The target is a PadR family transcriptional regulator.

Target sequence: MRATLGLCVLKALDGGATYGYAIASRLEEQGLGAVKGGTLYPLLTRFESAGWVTVQWRAGDGGPGRKYFSLTSLGRRELADQHELWARFAGTVTSFLDHREPHDTNPDEDFPERGTNGNQ

Starting binder sequence: MSLREIAEEILEDIIAETIAKYDEDGKKSPEEYYKDAYDLFGFELMQYFSRNLGIKNEEEAEKIAKKLIAEQKDLLEELLEELKSR

Modelled complex:
């Protein structure tokens, strides 16, 4: 999850402006794991510095308000680029993991009728 | 531990982290570090409510967080004054 956290955070912003907790909640709902504010906020700051995200403070009671994040057009291009790179990487890894060794045999299987379904 | 005590503990951790970042980096104004700490406090409260109290409705969580943030006004003001004094 950590290697793809940036991609997932950019994707969470694809639906429009939102705030930090909503981003973390969206990722957790999708099974992408718990994301702490101490990890999420530095990442969003780096995105702002890169020009991928803009920040707007929206008014609240008795304080500075709530920080909202939006993708820029550059951020949308970055999301698309990272998505493509991830898809190619994941496809490559999957192909490598499915690779069968030349002359692959199973010498300890004398009973070929063990066609049980794989698990997980 | 009461919800007020939990909020205070969360805020004390945020204050410590914020001061450490200011001392290491210091490239933003005291007010900017304070605003970021304030926003992170709201985040951490809402996440606590979701994970530990089962409060998934954002509107309900926000109401509770707003009350707790208001109860911690003195610590938040102390943070801002500490940052300005450095």
């Amino acid at each position: 999850m950590r290697a793809t956290l940036g991609l997932c955070v950019l994707k969470a912003l694809d639906g429009g402006a939102t705030y930090g907790y909503a981003i973390a909640s969206r990722l957790e709902e999708q099974g992408l794991g718990a994301v702490k504010g101490g990890t999420l906020y530095p990442l969003l700051t780096r995105f702002e510095s890169a020009g991928w995200v803009t920040v707007q403070w929206r008014a609240g009671d008795g304080g500075p308000g709530r920080k909202y994040f939006s993708l820029t057009s550059l951020g949308r291009r970055e999301l698309a680029d990272q998505h493509e790179l991830w898809a190619r990487f994941a496809g490559t890894v999957t192909s490598f993991l499915d690779h069968r060794e030349p002359h692959d045999t199973n010498p300890d299987e004398d009973f070929p009728e063990r066609g049980t379904n794989g698990n997980q | 531990m009461s919800l007020r005590e939990i909020a205070e503990e969360i805020l004390e951790d945020i204050i410590a982290e914020t001061i450490a970042k200011y001392d290491e980096d210091g490239k933003k104004s005291p007010e900017e570090y304070y605003k970021d700490a304030y926003d992170l406090f709201g985040f951490e409260l809402m996440q606590y409510f979701s994970r530990n109290l089962g409060i998934k409705n954002e509107e309900e969580a926000e109401k509770i967080a707003k009350k707790l943030i208001a109860e911690q006004k003195d610590l938040l003001e102390e943070l801002l004054e500490e940052l300005k004094s450095r």

All structures and binding outcomes here are computed predictions, not measurements.

## Design 1

How would binding to the target shift if the starting binder, the first baseline, took on A61I?

Result: It would probably strengthen, and A61I is kept. Ala61, in binder helix 3, has no steady target contact, whereas isoleucine grazes target Tyr21. Binder Ser50 also comes to rest against Tyr21, so the gain may reflect a snugger fit around that ring.

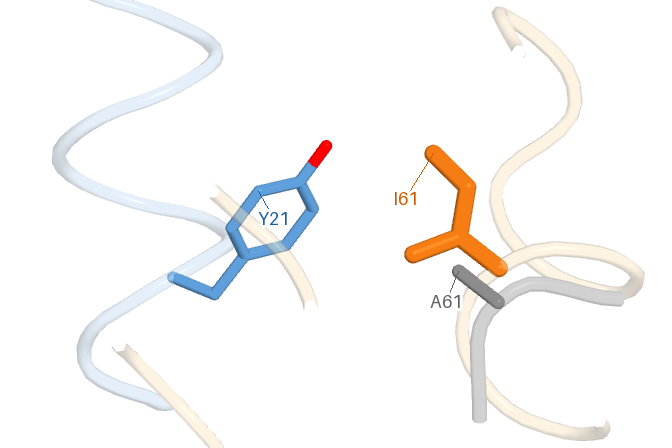
A61I beside target Tyr21, with the old side chain gray, the new one orange and target residues blue. In every panel, a dashed line is a polar contact in that particular model; the description keeps to bonds found in a majority of the models.

## Design 2

Does the F43W variant bind less or more avidly than the baseline?

Result: Less avidly, by prediction. Phe43, in binder helix 2, nestles among target Gly20, Tyr21, Ala24, Lys36, Gly37, Leu40 and Tyr41. Tryptophan reaches target Leu44 but loses Ala24 and Lys36. New hydrogen bonds elsewhere do not compensate, suggesting that the larger ring fits this pocket less well. Phe43 stays.

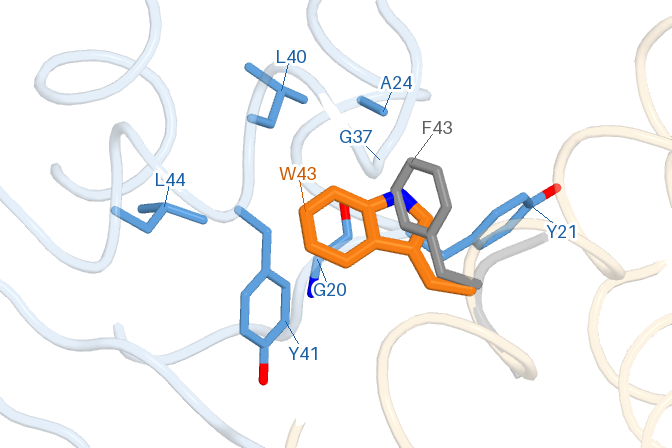
F43W among target Gly20, Tyr21, Ala24, Leu40, Tyr41 and Leu44.

## Design 3

What effect would F43L have on complex formation?

Result: Complex formation is predicted to be strongly disfavoured. Leucine keeps target Gly20, Tyr21 and Tyr41 but no longer reaches Ala24, Lys36, Gly37 or Leu40. The smaller, nonaromatic side chain probably underfills the pocket. The baseline stands.

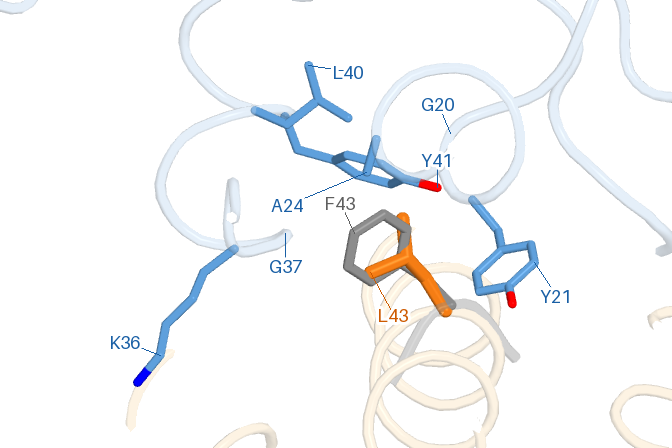
F43L among target Gly20, Tyr21, Ala24, Lys36, Gly37, Leu40 and Tyr41.

## Design 4

Does D36S weaken or strengthen binding?

Result: It weakens predicted binding and is dropped. Asp36, in binder helix 2, forms a salt bridge with target Lys67, while neutral serine only brushes target Trp57. Losing the charge pair is the likely cost.

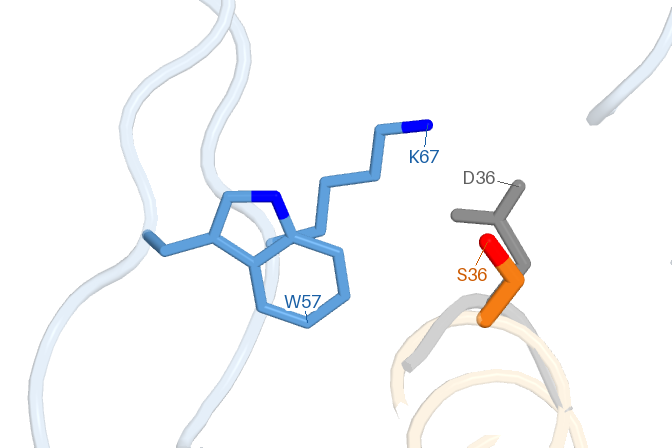
D36S with target Trp57 and Lys67.

## Design 5

How does E62D alter the interaction between binder and target?

Result: The modelled interaction is enhanced, and E62D joins the baseline. Glu62, in binder helix 3, lies against target Arg66 and forms a salt bridge with it. Aspartate keeps the bridge without the packing, and binder Lys66 now sits near the similarly charged arginine. These contacts do not explain the gain.

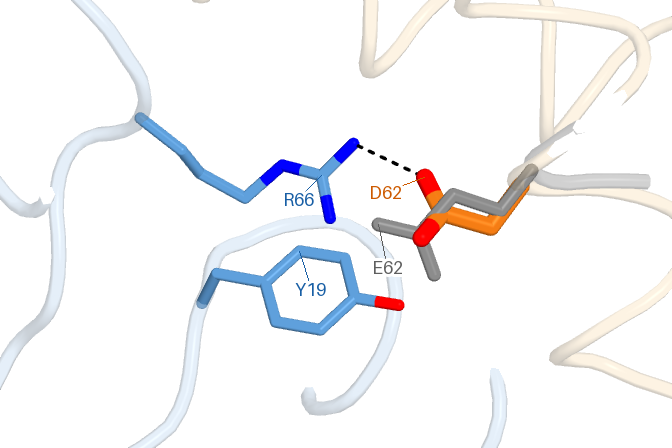
E62D with target Tyr19 and Arg66.

## Design 6

How would binding shift if the binder took on D36M?

Result: It would likely weaken, so Asp36 remains. Methionine trades the salt bridge to target Lys67 for a glancing contact with target Trp57, and binder Glu58 stops resting against target Tyr21. A longer, nonpolar side chain apparently cannot make up for the charge.

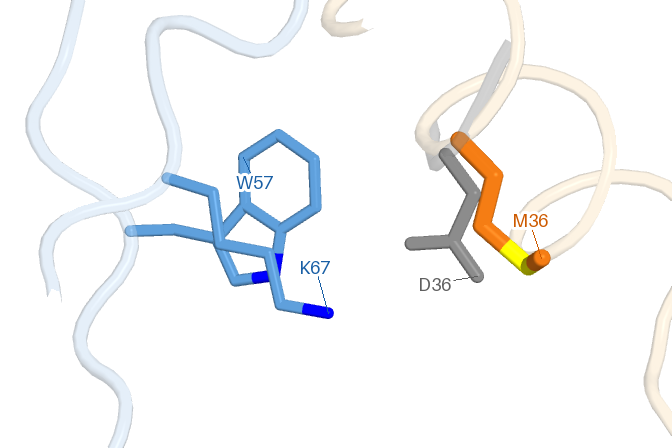
D36M with target Trp57 and Lys67.

## Design 7

Would the S50L/E58Y variant bind less or more avidly than the baseline?

Result: It is predicted to bind far less avidly, and neither mutation is kept. In the baseline, binder Ser50 (helix 2) hydrogen-bonds to target Tyr21, binder Glu58 (helix 3) hydrogen-bonds to target Tyr19, and both lean on Tyr21. The variant cannot be placed reliably on the target, so its contacts are unknown. Bulkier residues may disrupt this polar arrangement, but neither mutation can be singled out.

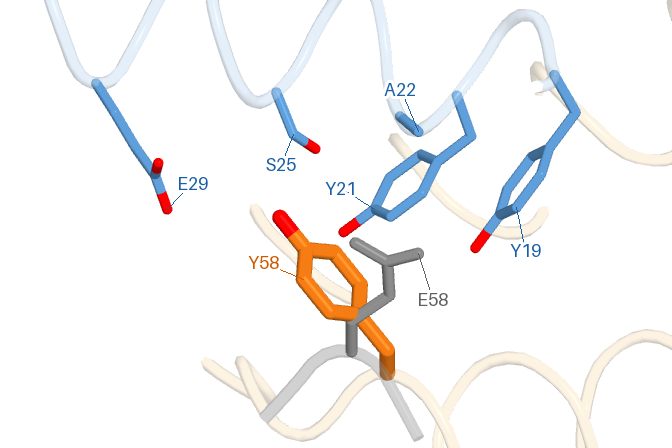
E58Y near target Tyr19, Tyr21, Ala22, Ser25 and Glu29.

## Design 8

What would E58K/D62E do to complex formation?

Result: Complex formation is predicted to be disfavoured, and the baseline holds. Binder Lys58 leaves target Tyr19 and Tyr21 for a hydrogen bond to Ser25 and a salt bridge with Glu29. Binder Glu62 still pairs with target Arg66 and picks up a hydrogen bond to Tyr19, while binder Ser50 loses its hold on Tyr21. Reduced contact with Tyr21 may matter, but D62E also undoes an earlier gain, so the lysine's own effect is unclear.

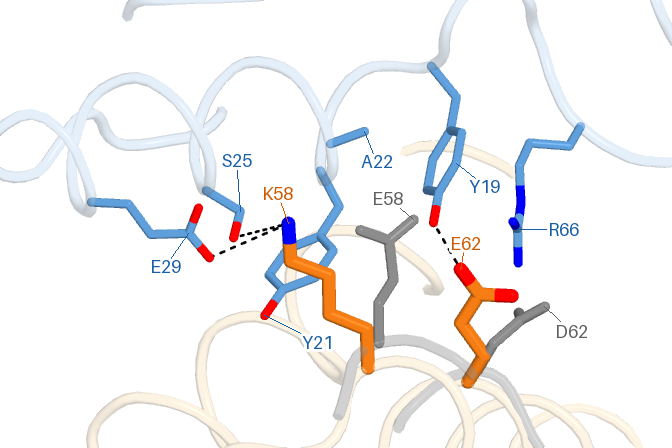
E58K/D62E with target Tyr19, Tyr21, Ser25, Glu29 and Arg66.

## Design 9

Does D36L weaken or strengthen binding?

Result: It is expected to weaken binding and is discarded. Leucine settles against target Trp57, but the salt bridge to target Lys67 disappears, as does the packing of binder Glu58 against target Tyr21. Even a fuller hydrophobic contact seems worth less here than the charge pair.

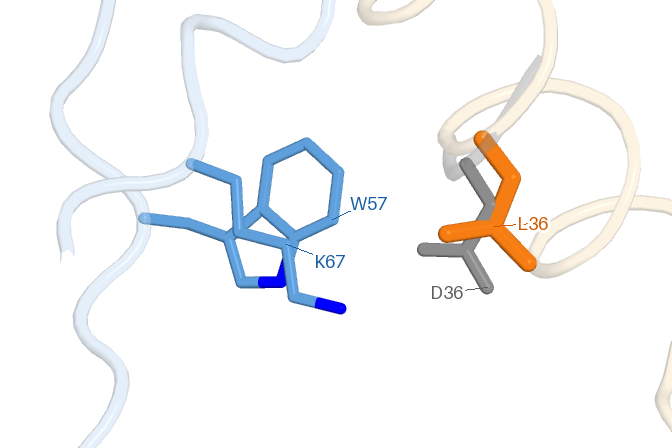
D36L with target Trp57 and Lys67.

## Design 10

How does E44Q alter the interaction with the target?

Result: The computed interaction is diminished, so Glu44 stays. This residue in binder helix 2 only skims target Gly37, and glutamine makes no lasting contact. Removing the negative charge may matter, but so faint a contact offers little explanation.

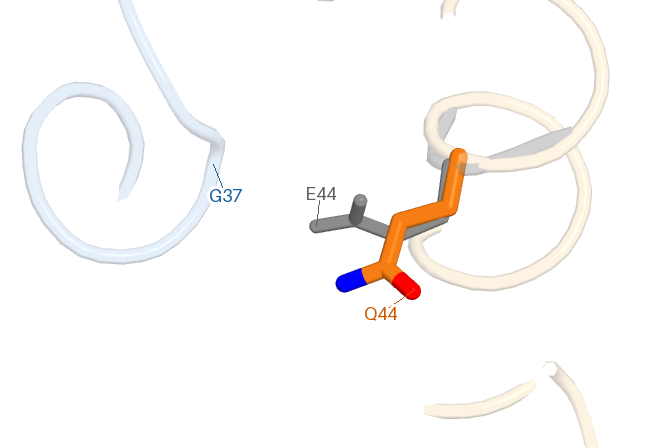
E44Q beside target Gly37.

## Design 11

How would binding shift if the binder took on E32M/R51H?

Result: It would probably strengthen, and both helix 2 mutations enter the baseline. Binder Met32 lightly touches target Trp57, where glutamate had no stable contact. Binder His51 replaces arginine's salt bridge to target Glu28 with a hydrogen bond and packing against the same residue. A closer fit there or the added nonpolar contact could help, but the effects cannot be separated.

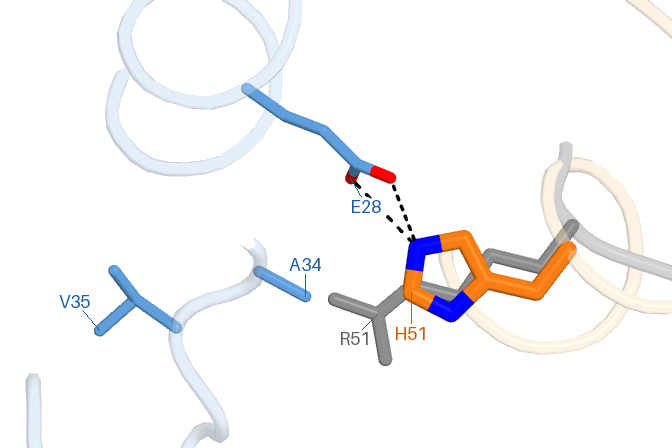
R51H with target Glu28, Ala34 and Val35.

## Design 12

Does the Y34F/L40D variant bind less or more avidly than the baseline?

Result: Far less avidly, according to the prediction, and the pair is dropped. In binder helix 2, Tyr34 rests on target Pro64 and Leu40 on target Tyr41. No trustworthy bound arrangement emerges for the variant. Putting a charge where leucine meets an aromatic ring is plausibly costly, though losing the Tyr34 hydroxyl may also contribute.

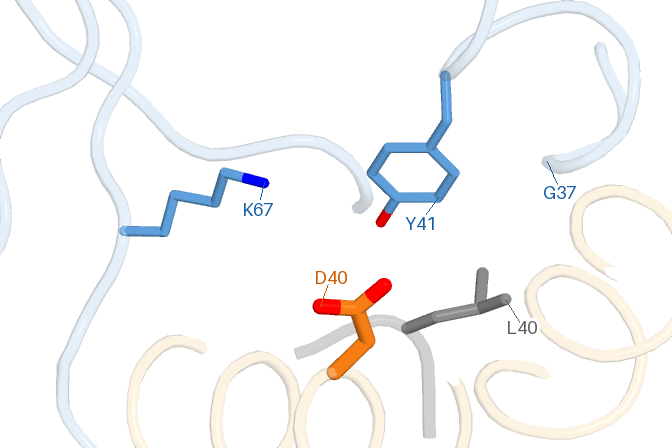
L40D near target Gly37, Tyr41 and Lys67.

## Design 13

What outcome would you predict for complex formation with Y38F/D62M?

Result: Complex formation is predicted to be strongly disfavoured, leaving the baseline unchanged. Phe38, in binder helix 2, lies against target Gly63 and Pro64 just as tyrosine does. Binder Met62 contacts target Arg66 but cannot form the salt bridge, and binder Glu58 loses its packing with target Tyr21. The missing charge pair is a plausible cause, although neither mutation is tested alone.

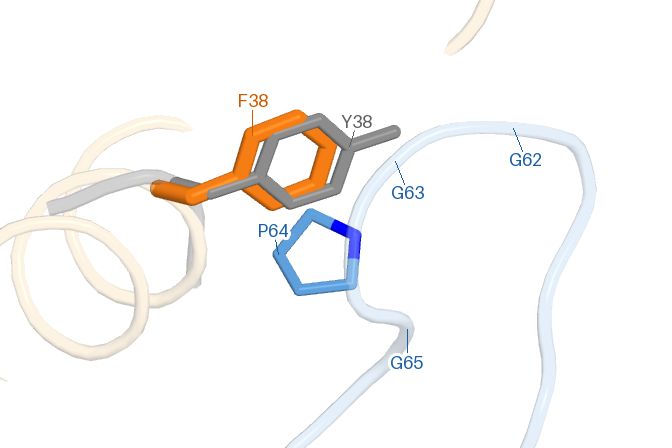
Y38F beside target Gly62, Gly63, Pro64 and Gly65.

## Design 14

Does F43L/Q47T weaken or strengthen binding?

Result: It greatly weakens predicted binding and is set aside. In the baseline, binder Phe43 fills its pocket while Gln47, a turn along helix 2, meets target Tyr21 and hydrogen-bonds to the backbone of target Val35. The variant's position is too uncertain to assign contacts. F43L is already very costly alone, so whether the shorter threonine adds harm is unknown.

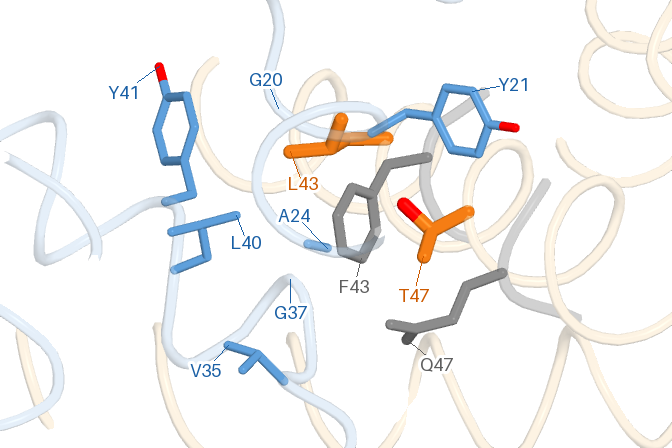
F43L/Q47T among target Gly20, Tyr21, Ala24, Val35, Gly37 and Tyr41.

## Design 15

How does D36T/L40I alter the interaction with the target?

Result: The predicted interaction is greatly diminished, and neither mutation is carried forward. Binder Thr36 loses the salt bridge and merely grazes target Trp57 and Lys67, while binder Ile40 keeps leucine's contact with target Tyr41. Elsewhere, binder Met32 settles onto Trp57 and binder Met46 loses its packing with target Tyr19. The loss fits the other Asp36 replacements, and two β-branched residues may also destabilize helix 2.

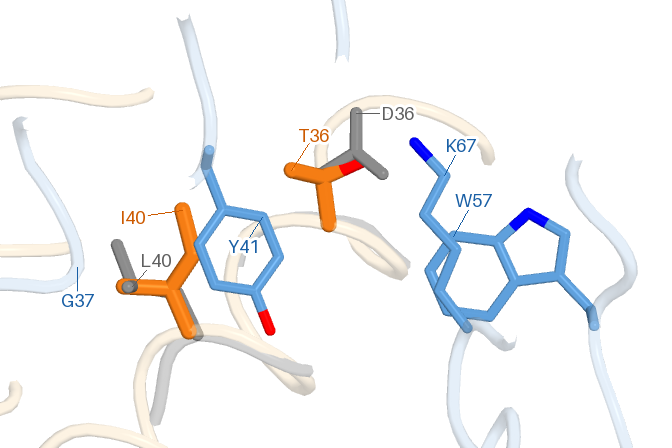
D36T/L40I with target Gly37, Tyr41, Trp57 and Lys67.

## Design 16

How would binding shift if the binder took on Y34L?

Result: It would likely weaken, so Tyr34 is retained. The binder's tyrosine lies against target Pro64, whereas leucine finds no steady partner. Aromatic rings often pack well against proline, and leucine probably lacks the reach and flat face to do so here.

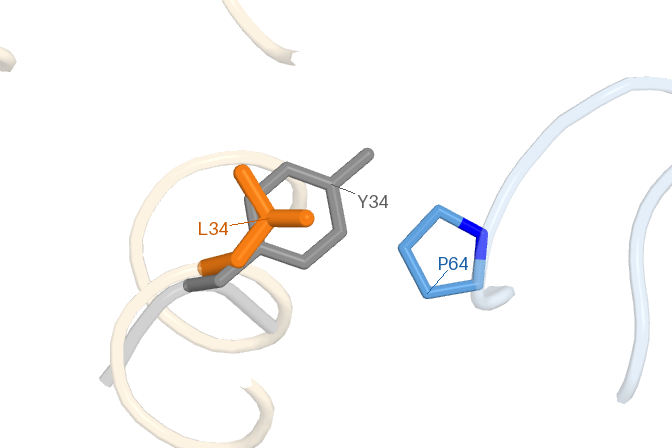
Y34L beside target Pro64.

## What the predictions favour

The best binder overall is design 11, which carries E32M/R51H/A61I/E62D. It is predicted to bind far better than the starting binder, with a confidently modelled interface.

Final sequence: MSLREIAEEILEDIIAETIAKYDEDGKKSPEMYYKDAYDLFGFELMQYFSHNLGIKNEEEIDKIAKKLIAEQKDLLEELLEELKSR

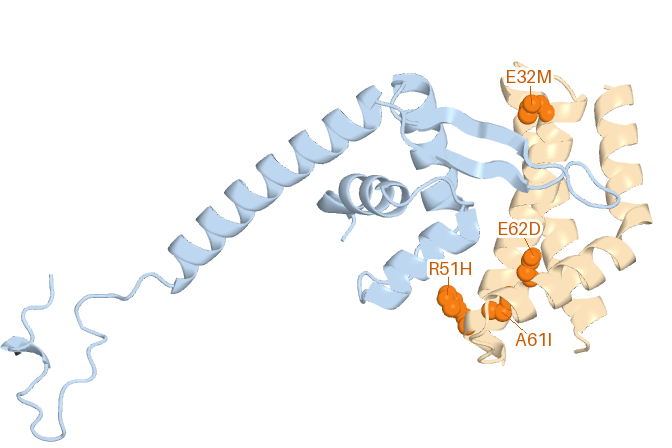
The whole final complex, with the target pale blue, the binder pale orange and side chains that differ from the start as orange spheres.

The predictions favour an interface carried by binder helix 2, with phenylalanine at position 43 in the pocket lined by target Tyr21 and Tyr41. They also favour aspartate at binder positions 36 and 62, paired with target Lys67 and Arg66 respectively.

Around target Tyr19 and Tyr21, binder Ile61 helps, and the best design keeps polar Gln47, Ser50 and Glu58. Binder Tyr34 and Tyr38 supply rings for target Pro64, binder Leu40 covers target Tyr41, and binder Met32 and His51 are favoured as a pair. The evidence for positions 32, 38, 40, 47, 50, 51 and 58 comes only from double mutations. Binder Lys35, Asp39 and Met46 also make contacts but remain untested.

The predictions argue against a bulkier or smaller side chain at binder position 43, an uncharged residue at 36, leucine at 34 and glutamine at 44. More tentatively, they discourage added bulk at 50 and 58, a charge at 40 and removal of the charge at 62.